Antibody Fv against a Bacteroidota secretion system C-terminal sorting domain

A methionine on a loop of the target, met by both antibody chains, distinguished this site. The target was a secretion system C-terminal sorting domain-containing protein from Bacteroidota, possibly a single domain of it. All structures and binding changes were computed, and none was checked by experiment.

Target: MDKHLTVYPISTGDQLNVFATEELSCIRVMDMGGNVLTTTDNLHGKHDTMDIGSLPSATYIVEVTFQDKRTCRSVFVKM

Starting Fv: VH: DVQLQESGPSLVKPSQTLSLTCSVTGDSISNGGWSWIRKFPGNRLEYMGFVNKIDFIEYNPSLKSRISITRDTSKNQYYLDLNSVTTEDTATYYCANVYGDYWGQGTLVTVSA VL: DIVLTQSPATLSVTPGNSVSLSCRASQSINRALHWYQQKSHESPRLLIKYASTLESGIPSRFSGSGSGTDFTLSINSVETEDFGMYFCQQGLNLPFTFGGGTKLEIK

Here is the predicted structure of the unmutated complex.
């Protein structure tokens, strides 16, 4: 894989699994307008899981912040 | 009282770039997300894409090679550029917020030689 | 792309009667279905969001129901101001898509 920064969100039920190419520091889930709905910080490793059970089924944006402060964003669908 | 208003040319020649402006009053475009939708003759609606307050942009894949949506927060405007138009791009173009509760009045753009 | 099929294409009704408009999705969209009204020479107007939530300012004679693939917009006691086009839109997957519309016209 030649990508430098990539995030792979996987939404299953009430959970969002976030996989990334670099060490995570923070994950934010946002609505389509860019409004932050939930945040998980003080993360480590290249994977974490978020509880999204309170969110209605829709398209959302996940933003990850890496340990070096760079960011990456992707859309995901919560069913 | 958020209001959106489309502006731009009503006639564009094939192969040119269609450029439209959405002017927003009553709220700052730095708040939320802003989209373009078009309605073809025959009442078919197509979602074209959006930009939001963190500059996240998504385009309809059918338009991805030709479309650009940008914004200028100092003018409280956002823009549509659609490259290499054909007569099949003739439509009424609407700006709207991403949630669909505010729409402009729409502007008819005809693509004709 | 998720295809939304609206039926009927045209629905003729006498004011005072009630109607139901159908929207069917090609795959499950859970409750991520929104309804719009568009009258002649006007822009679309959001009526219902997330299948059943009435948008602020919309008369209570409008209601929505459904989940998954089958959705219904109901209008109790149609008024003359209700005639026009009705579109459903799915908000689950990009690109968001619209149904082909149902024209509500006076009988």
């Amino acid at each position: 894989m030649d990508k430098h920064l990539t995030v792979y969100p996987i939404s299953t039920g009430d959970q969002l699994n976030v996989f990334a190419t670099e060490e995570l520091s923070c994950i934010r889930v946002m609505d389509m307008g860019g409004n932050v709905l939930t945040t998980t910080d003080n993360l480590h490793g290249k994977h974490d899981t978020m509880d999204i059970g309170s969110l209605p089924s829709a398209t959302y944006i996940v933003e990850v912040t890496f340990q070096d402060k760079r960011t990456c964003r992707s859309v995901f669908v919560k069913m | 009282d958020v209001q959106l208003q489309e502006s731009g040319p009503s006639l564009v020649k094939p192969s040119q770039t269609l450029s439209l402006t959405c002017s927003v009053t009553g709220d700052s475009i730095s708040n939320g997300g802003w989209s373009w939708i078009r309605k073809f003759p025959g009442n078919r609606l197509e979602y074209m894409g959006f930009v939001n307050k963190i500059d996240f942009i998504e385009y309809n894949p059918s338009l991805k090679s030709r479309i650009s949506i940008t914004r200028d927060t100092s003018k409280n405007q956002y823009y549509l550029d659609l490259n290499s138009v054909t007569t099949e791009d003739t439509a009424t173009y609407y700006c709207a917020n991403v949630y669909g509760d505010y729409w402009g009045q729409g502007t008819l753009v005809t693509v004709s030689a | 792309d998720i295809v939304l099929t609206q039926s009927p294409a045209t629905l003729s009704v006498t004011p005072g009667n009630s109607v139901s408009l159908s929207c069917r999705a090609s795959q499950s969209i859970n409750r991520a279905l929104h309804w719009y009204q568009q009258k002649s020479h006007e822009s679309p107007r959001l009526l219902i969001k997330y299948a059943s939530t009435l948008e602020s300012g919309i008369p209570s004679r409008f209601s929505g129901s459904g989940s998954g693939t089958d959705f219904t917009l109901s209008i109790n006691s149609v008024e003359t101001e209700d005639f026009g086009m009705y579109f459903c839109q799915q908000g689950l997957n990009l690109p968001f898509t619209f149904g082909g519309g149902t024209k509500l016209e006076i009988k």

Numbering is sequential along each chain; binder residues carry VH or VL, and target residues have no prefix. Initially, VH F50, VH V98 and VL F96 surrounded that methionine, M32. CDR-H2 followed its loop and reached the strand residues I61, R73 and V75, while CDR-L3 lay against T59. Each mutant was built on and compared with the incumbent, the best design up to then.

Mutant 1. VH G32→R/VH I54→F/VL L92→K shifted predicted binding sharply for the worse. No reliable complex emerged. VL L92 had rested against S57, A58, V77 and M79, a largely nonpolar patch that may suit lysine poorly, but either VH substitution could also have been responsible.

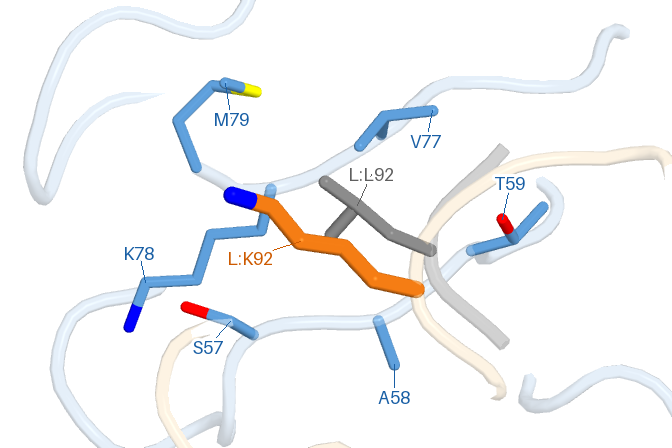
VL L92→K near S57, T59, V77 and M79, with the old side chain gray, the new one orange and target residues blue, as in all close-ups. Here and below, any dashes link polar atoms that lie close in one sampled model; some don't hold up in repeat predictions, and the text doesn't count them.

Mutant 2. VH K53→R was expected to leave affinity about intact. Arginine kept the backbone hydrogen bond with G33 and the hydrogen bond to N35, so either long, basic side chain seemed to serve. The incumbent stayed.

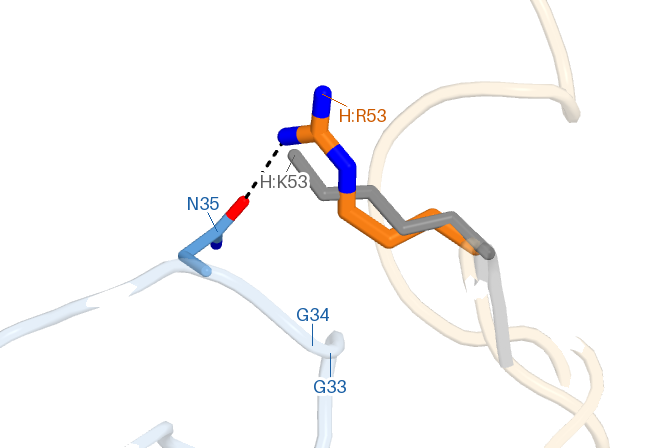
VH K53→R beside G33, G34 and N35.

Mutant 3. With VH G33→L/VH K53→Q/VL G91→H, predicted binding went down steeply. The complex could not be placed with confidence. Both glycines had sat at the target's surface, near G33 and near A58 and T59 respectively, so crowding was plausible, though the lysine was also gone.

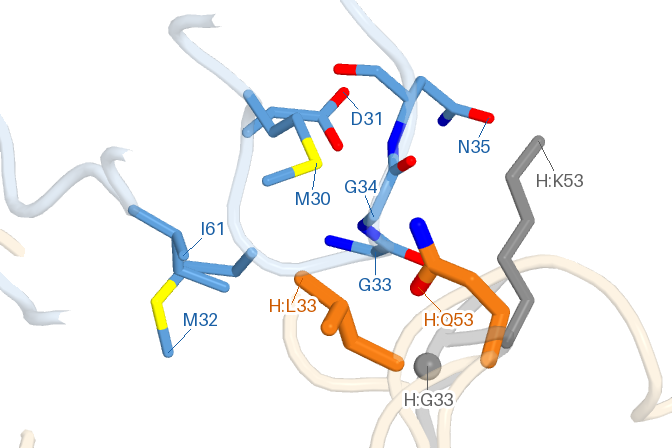
VH K53→Q/VH G33→L laid onto the earlier pose, along M30 to N35.

Mutant 4. For VH F56→Y/VL A32→Y/VL L94→Q, modelled binding suffered badly. There was no dependable pose to inspect. The substitutions added polarity at two hydrophobic contacts with V75 and bulk near S57, and their effects could not be separated.

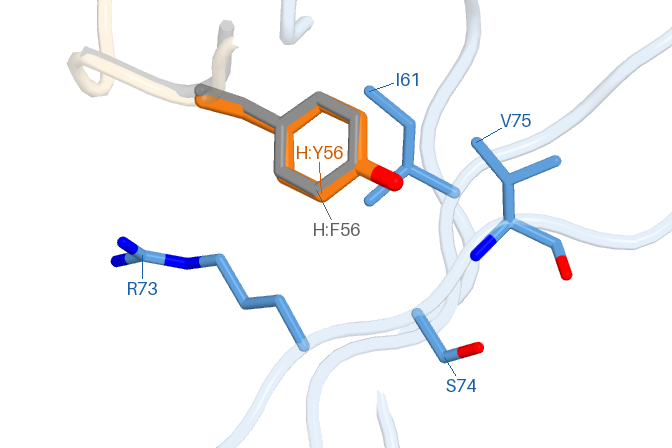
VH F56→Y with I61, R73, S74 and V75.

Mutant 5. Given VH N52→S/VH F56→K/VL S28→A/VL L92→F, predicted binding dropped a long way. The binding mode was again uncertain. Several contacts were at stake together: the hydrogen bond from VH N52 to the M32 backbone, the ring over I61 and V75, and the leucine against V77.

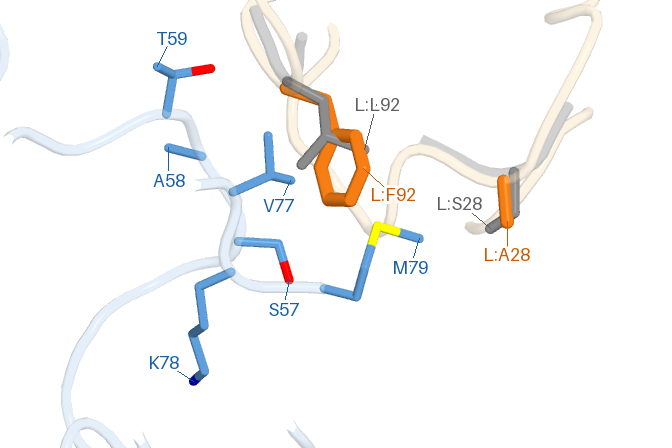
VL L92→F/VL S28→A laid onto the earlier pose, near S57 to T59 and V77 to M79.

Mutant 6. With VL L94→F installed, the Fv was predicted to be an inferior binder. Leucine had touched T59 and V75, whereas phenylalanine found no lasting contact, and gains elsewhere at G33 and M79 did not compensate. The larger, rigid ring apparently fitted this spot less well.

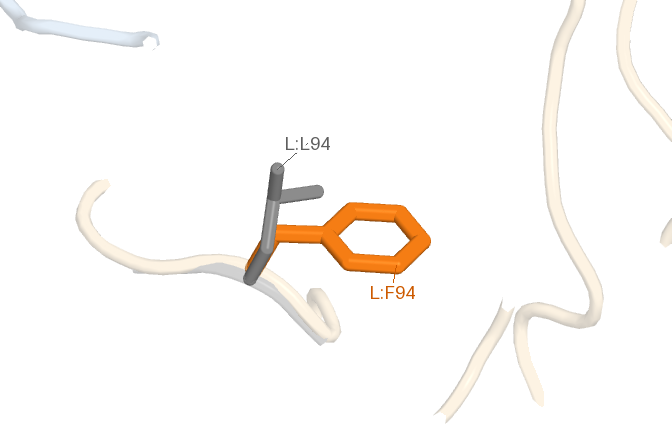
VL L94→F, with the old binder laid onto the new pose and no target residue close enough to draw.

Mutant 7. VL G91→D shifted predicted binding favorably. Glycine had only grazed A58 and T59; aspartate formed a backbone-to-backbone hydrogen bond with T59, while VH K53 lost its own with G33. The benefit may have come from how the loop sat, since the carboxylate had no evident target partner. This became the incumbent.

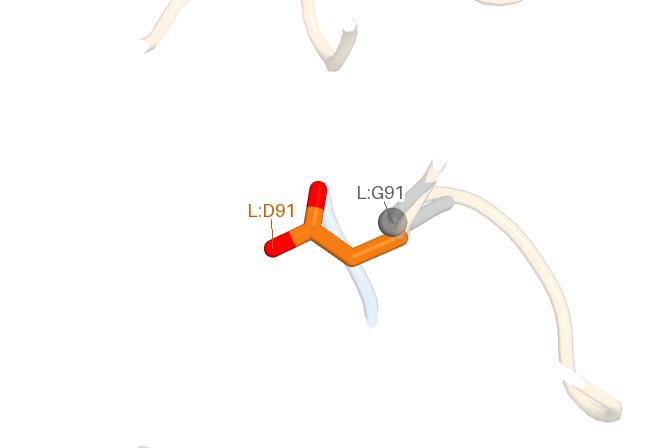
VL G91→D, with no target residue close enough to draw.

Mutant 8. VH Y99→H was expected to lower affinity. In the incumbent, tyrosine lay against D31 and hydrogen-bonded to both D31 and N35. Histidine only brushed D31, probably because its shorter side chain fell short in this setting.

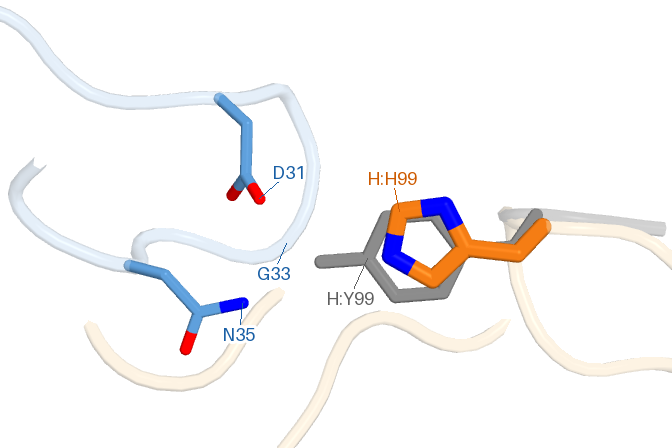
VH Y99→H near D31, G33 and N35.

Mutant 9. With VH F56→Y/VH Y99→Q/VL F96→L, computed binding went down. Tyrosine retained I61, R73 and V75 but not S74, and leucine retained M32 but not T59. Glutamine lost the bonds to D31 and N35, a plausible but unisolated cause. The return of the VH K53 bond with G33 was not enough.

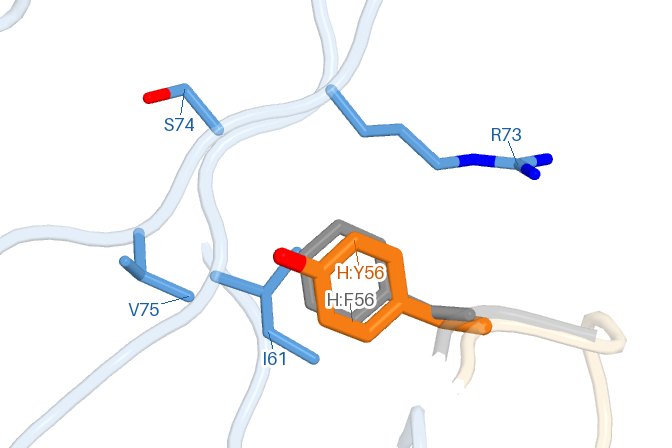
VH F56→Y against I61, R73, S74 and V75.

Mutant 10. For VH I54→V/VL N30→Y/VL N93→Q, predicted binding improved. Valine preserved the contacts with M30 and R73, including its backbone hydrogen bond to R73, and glutamine stayed peripheral. Tyrosine gave up a hydrogen bond to S57 but covered both S57 and M79, as VL L92 left M79 and VL L94 left T59. A ring against methionine is favorable chemistry, although its share was not isolated. All three substitutions were carried forward.

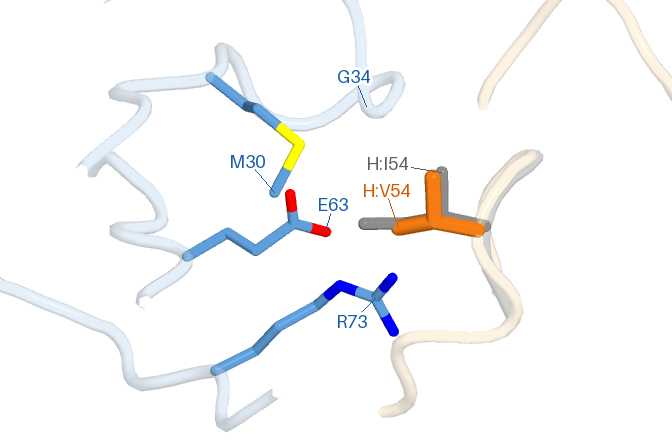
VH I54→V among M30, G34, E63 and R73.

Mutant 11. Given VH G32→Y/VL Y50→N/VL D91→N/VL F96→Y, modelled binding dropped. VL N91 added a hydrogen bond to T59, and VH Y32 stayed marginal. However, VL N50 largely lost the tyrosine's contact with P56, and VL Y96 no longer met M32. The lost nonpolar contact may have outweighed the new bond.

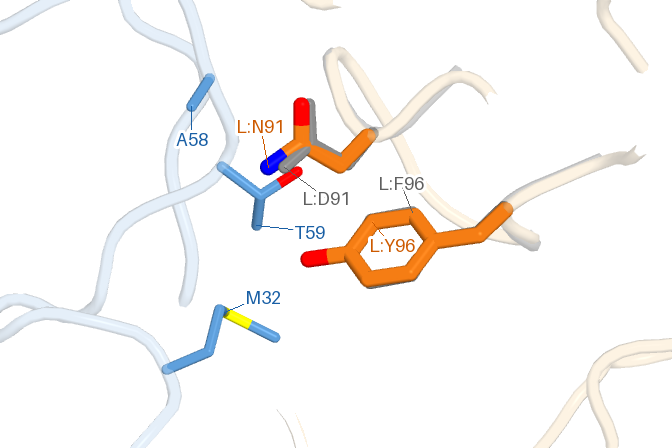
VL D91→N/VL F96→Y near M32, A58 and T59.

Mutant 12. With VH N52→G/VH F56→I/VL L92→W installed, the Fv was predicted to be a far inferior binder. No trustworthy pose was obtained. Glycine removed the amide beside the M32 backbone, isoleucine replaced the ring over I61, and tryptophan may have crowded the T59 strand; any could have mattered.

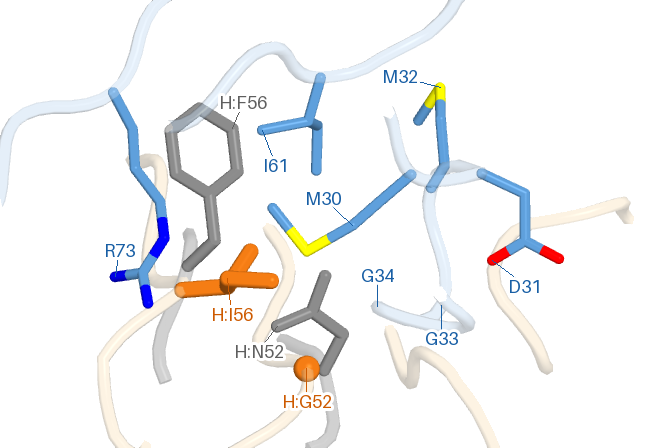
VH F56→I/VH N52→G near M30 to G34, I61 and R73.

Mutant 13. VH Y99→H/VH D101→E/VL D91→G/VL F96→P shifted computed binding favorably. Unlike in mutant 8, histidine hydrogen-bonded to D31. The restored glycine kept the backbone bond with T59, which therefore did not require aspartate. Neither VH E101 nor VL P96 held the target, but VL L94 now met M32 and T59, the partners VL F96 had left. Proline may have reshaped CDR-L3, though the contacts did not fully explain the gain. This became the incumbent.

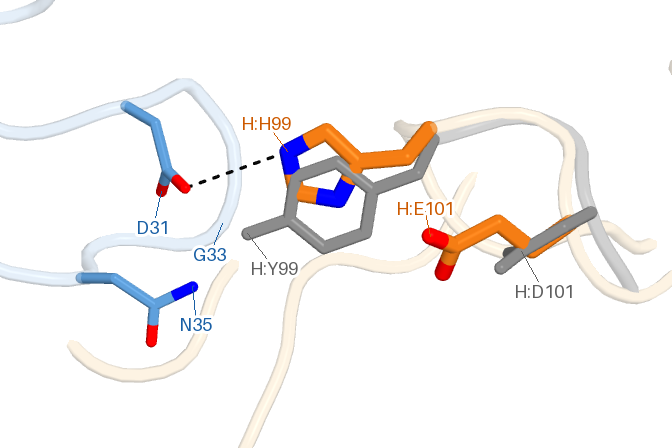
VH Y99→H/VH D101→E with D31, G33 and N35.

Mutant 14. VL G91→I was expected to leave affinity essentially unchanged. The backbone bond with T59 persisted, again suggesting that this position worked through its main chain. Glycine was retained.

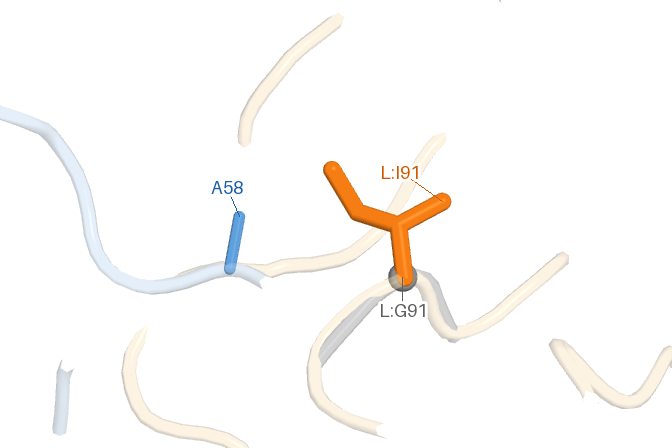
VL G91→I beside A58.

Mutant 15. With VH N52→K/VH F56→L/VH E58→L/VL A32→V, predicted binding went down heavily. The model settled on no credible arrangement. VH E58 and VL A32 had been marginal, so suspicion fell, without proof, on losing the asparagine's bond to M32 and the ring over I61, R73 and V75.

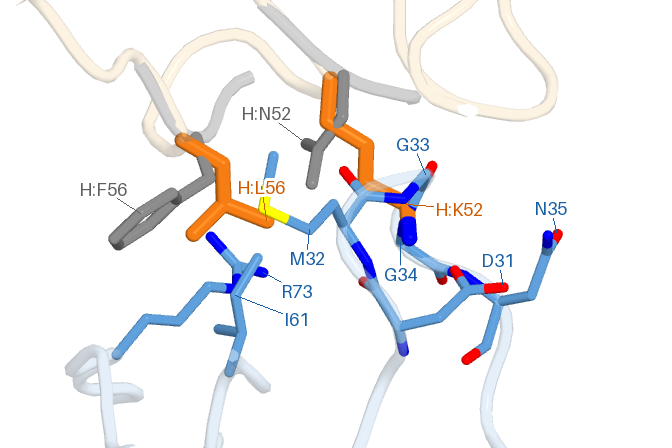
VH N52→K/VH F56→L laid onto the earlier pose, near D31 to N35, I61 and R73.

Mutant 16. For VH F56→H, modelled binding was about the same. Histidine kept I61 and R73, although the V75 contact and the VH H99 bond to D31 disappeared. A flat ring on the first two residues may have been sufficient. Phenylalanine was retained.

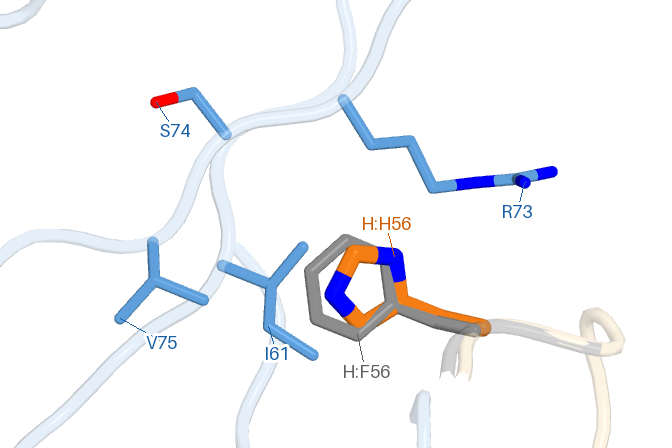
VH F56→H with I61, R73, S74 and V75.

Mutant 17. Given VL Y30→F/VL Y50→K/VL G91→V/VL L92→I, predicted binding dropped steeply. VL F30 and VL I92 preserved their predecessors' contacts, and VL Q93 gained a backbone bond to T59. But lysine only skimmed P56, valine lost the backbone bond with T59, and VH H99 released D31. Since isoleucine had been tolerated at VL 91, branching alone was an unlikely explanation.

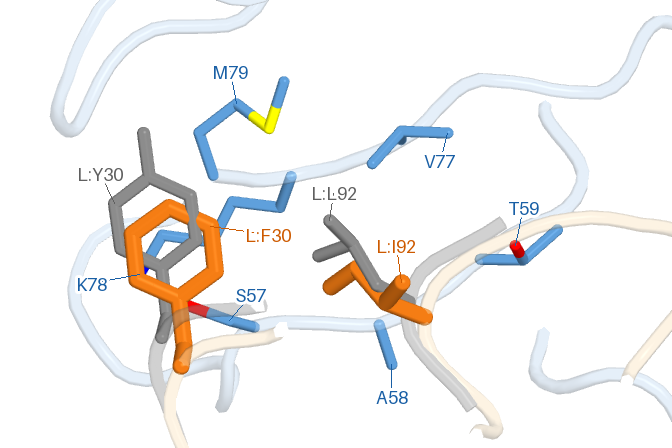
VL L92→I/VL Y30→F near S57 to T59 and V77 to M79.

Mutant 18. With VH N31→V/VH F56→L/VL L94→D installed, the Fv was expected to be a much poorer binder. Valine stayed peripheral, leucine reached only I61, and aspartate hardly engaged M32 or T59. The backbone bonds from VH K53 to G33 and from VL G91 to T59 also went. A charge beside methionine and the missing ring were both plausible causes.

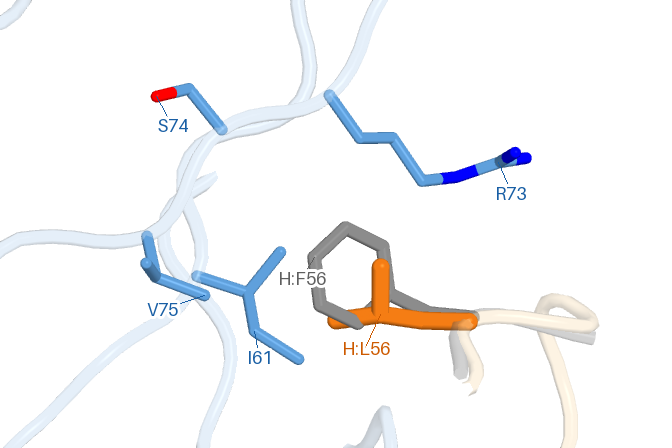
VH F56→L with I61, R73, S74 and V75.

The best design overall was mutant 13, with a confidently modelled interface and far better predicted binding than the start. It carried VH I54→V/VH Y99→H/VH D101→E and VL N30→Y/VL N93→Q/VL F96→P, with VL 91 back at glycine.

Final Fv: VH: DVQLQESGPSLVKPSQTLSLTCSVTGDSISNGGWSWIRKFPGNRLEYMGFVNKVDFIEYNPSLKSRISITRDTSKNQYYLDLNSVTTEDTATYYCANVHGEYWGQGTLVTVSA VL: DIVLTQSPATLSVTPGNSVSLSCRASQSIYRALHWYQQKSHESPRLLIKYASTLESGIPSRFSGSGSGTDFTLSINSVETEDFGMYFCQQGLQLPPTFGGGTKLEIK

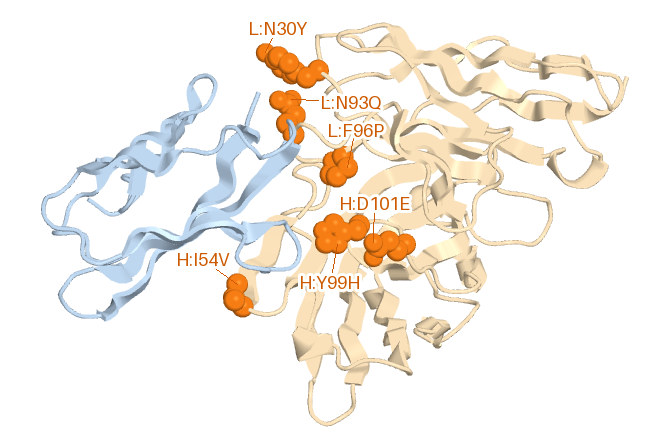
The final complex, with the target pale blue, the binder pale orange and side chains that differ from the start as orange spheres.

The predictions favored nonpolar cover for M32, supplied by VH F50, VH V98 and VL L94, with polar partners along its loop: VH N52 for the M32 backbone, lysine or arginine at VH 53 for G33 and N35, and tyrosine or histidine at VH 99 for D31, depending on the surrounding residues. On the strands, they favored a branched aliphatic residue at VH 54 against M30 and R73, phenylalanine or histidine at VH 56 over I61 and R73, and backbone pairing of VL 91 and VL L92 with T59. Aromatic rings at VL 30 and VL 50 covered M79 and P56.

The clearest substitution to avoid was phenylalanine at VL 94. Polar residues there, non-aromatic residues at VH 56, and any replacement of VH N52, VL Y50 or VL L92 appeared only in mutants with weaker predicted binding, but always alongside other substitutions, so those cautions remained provisional.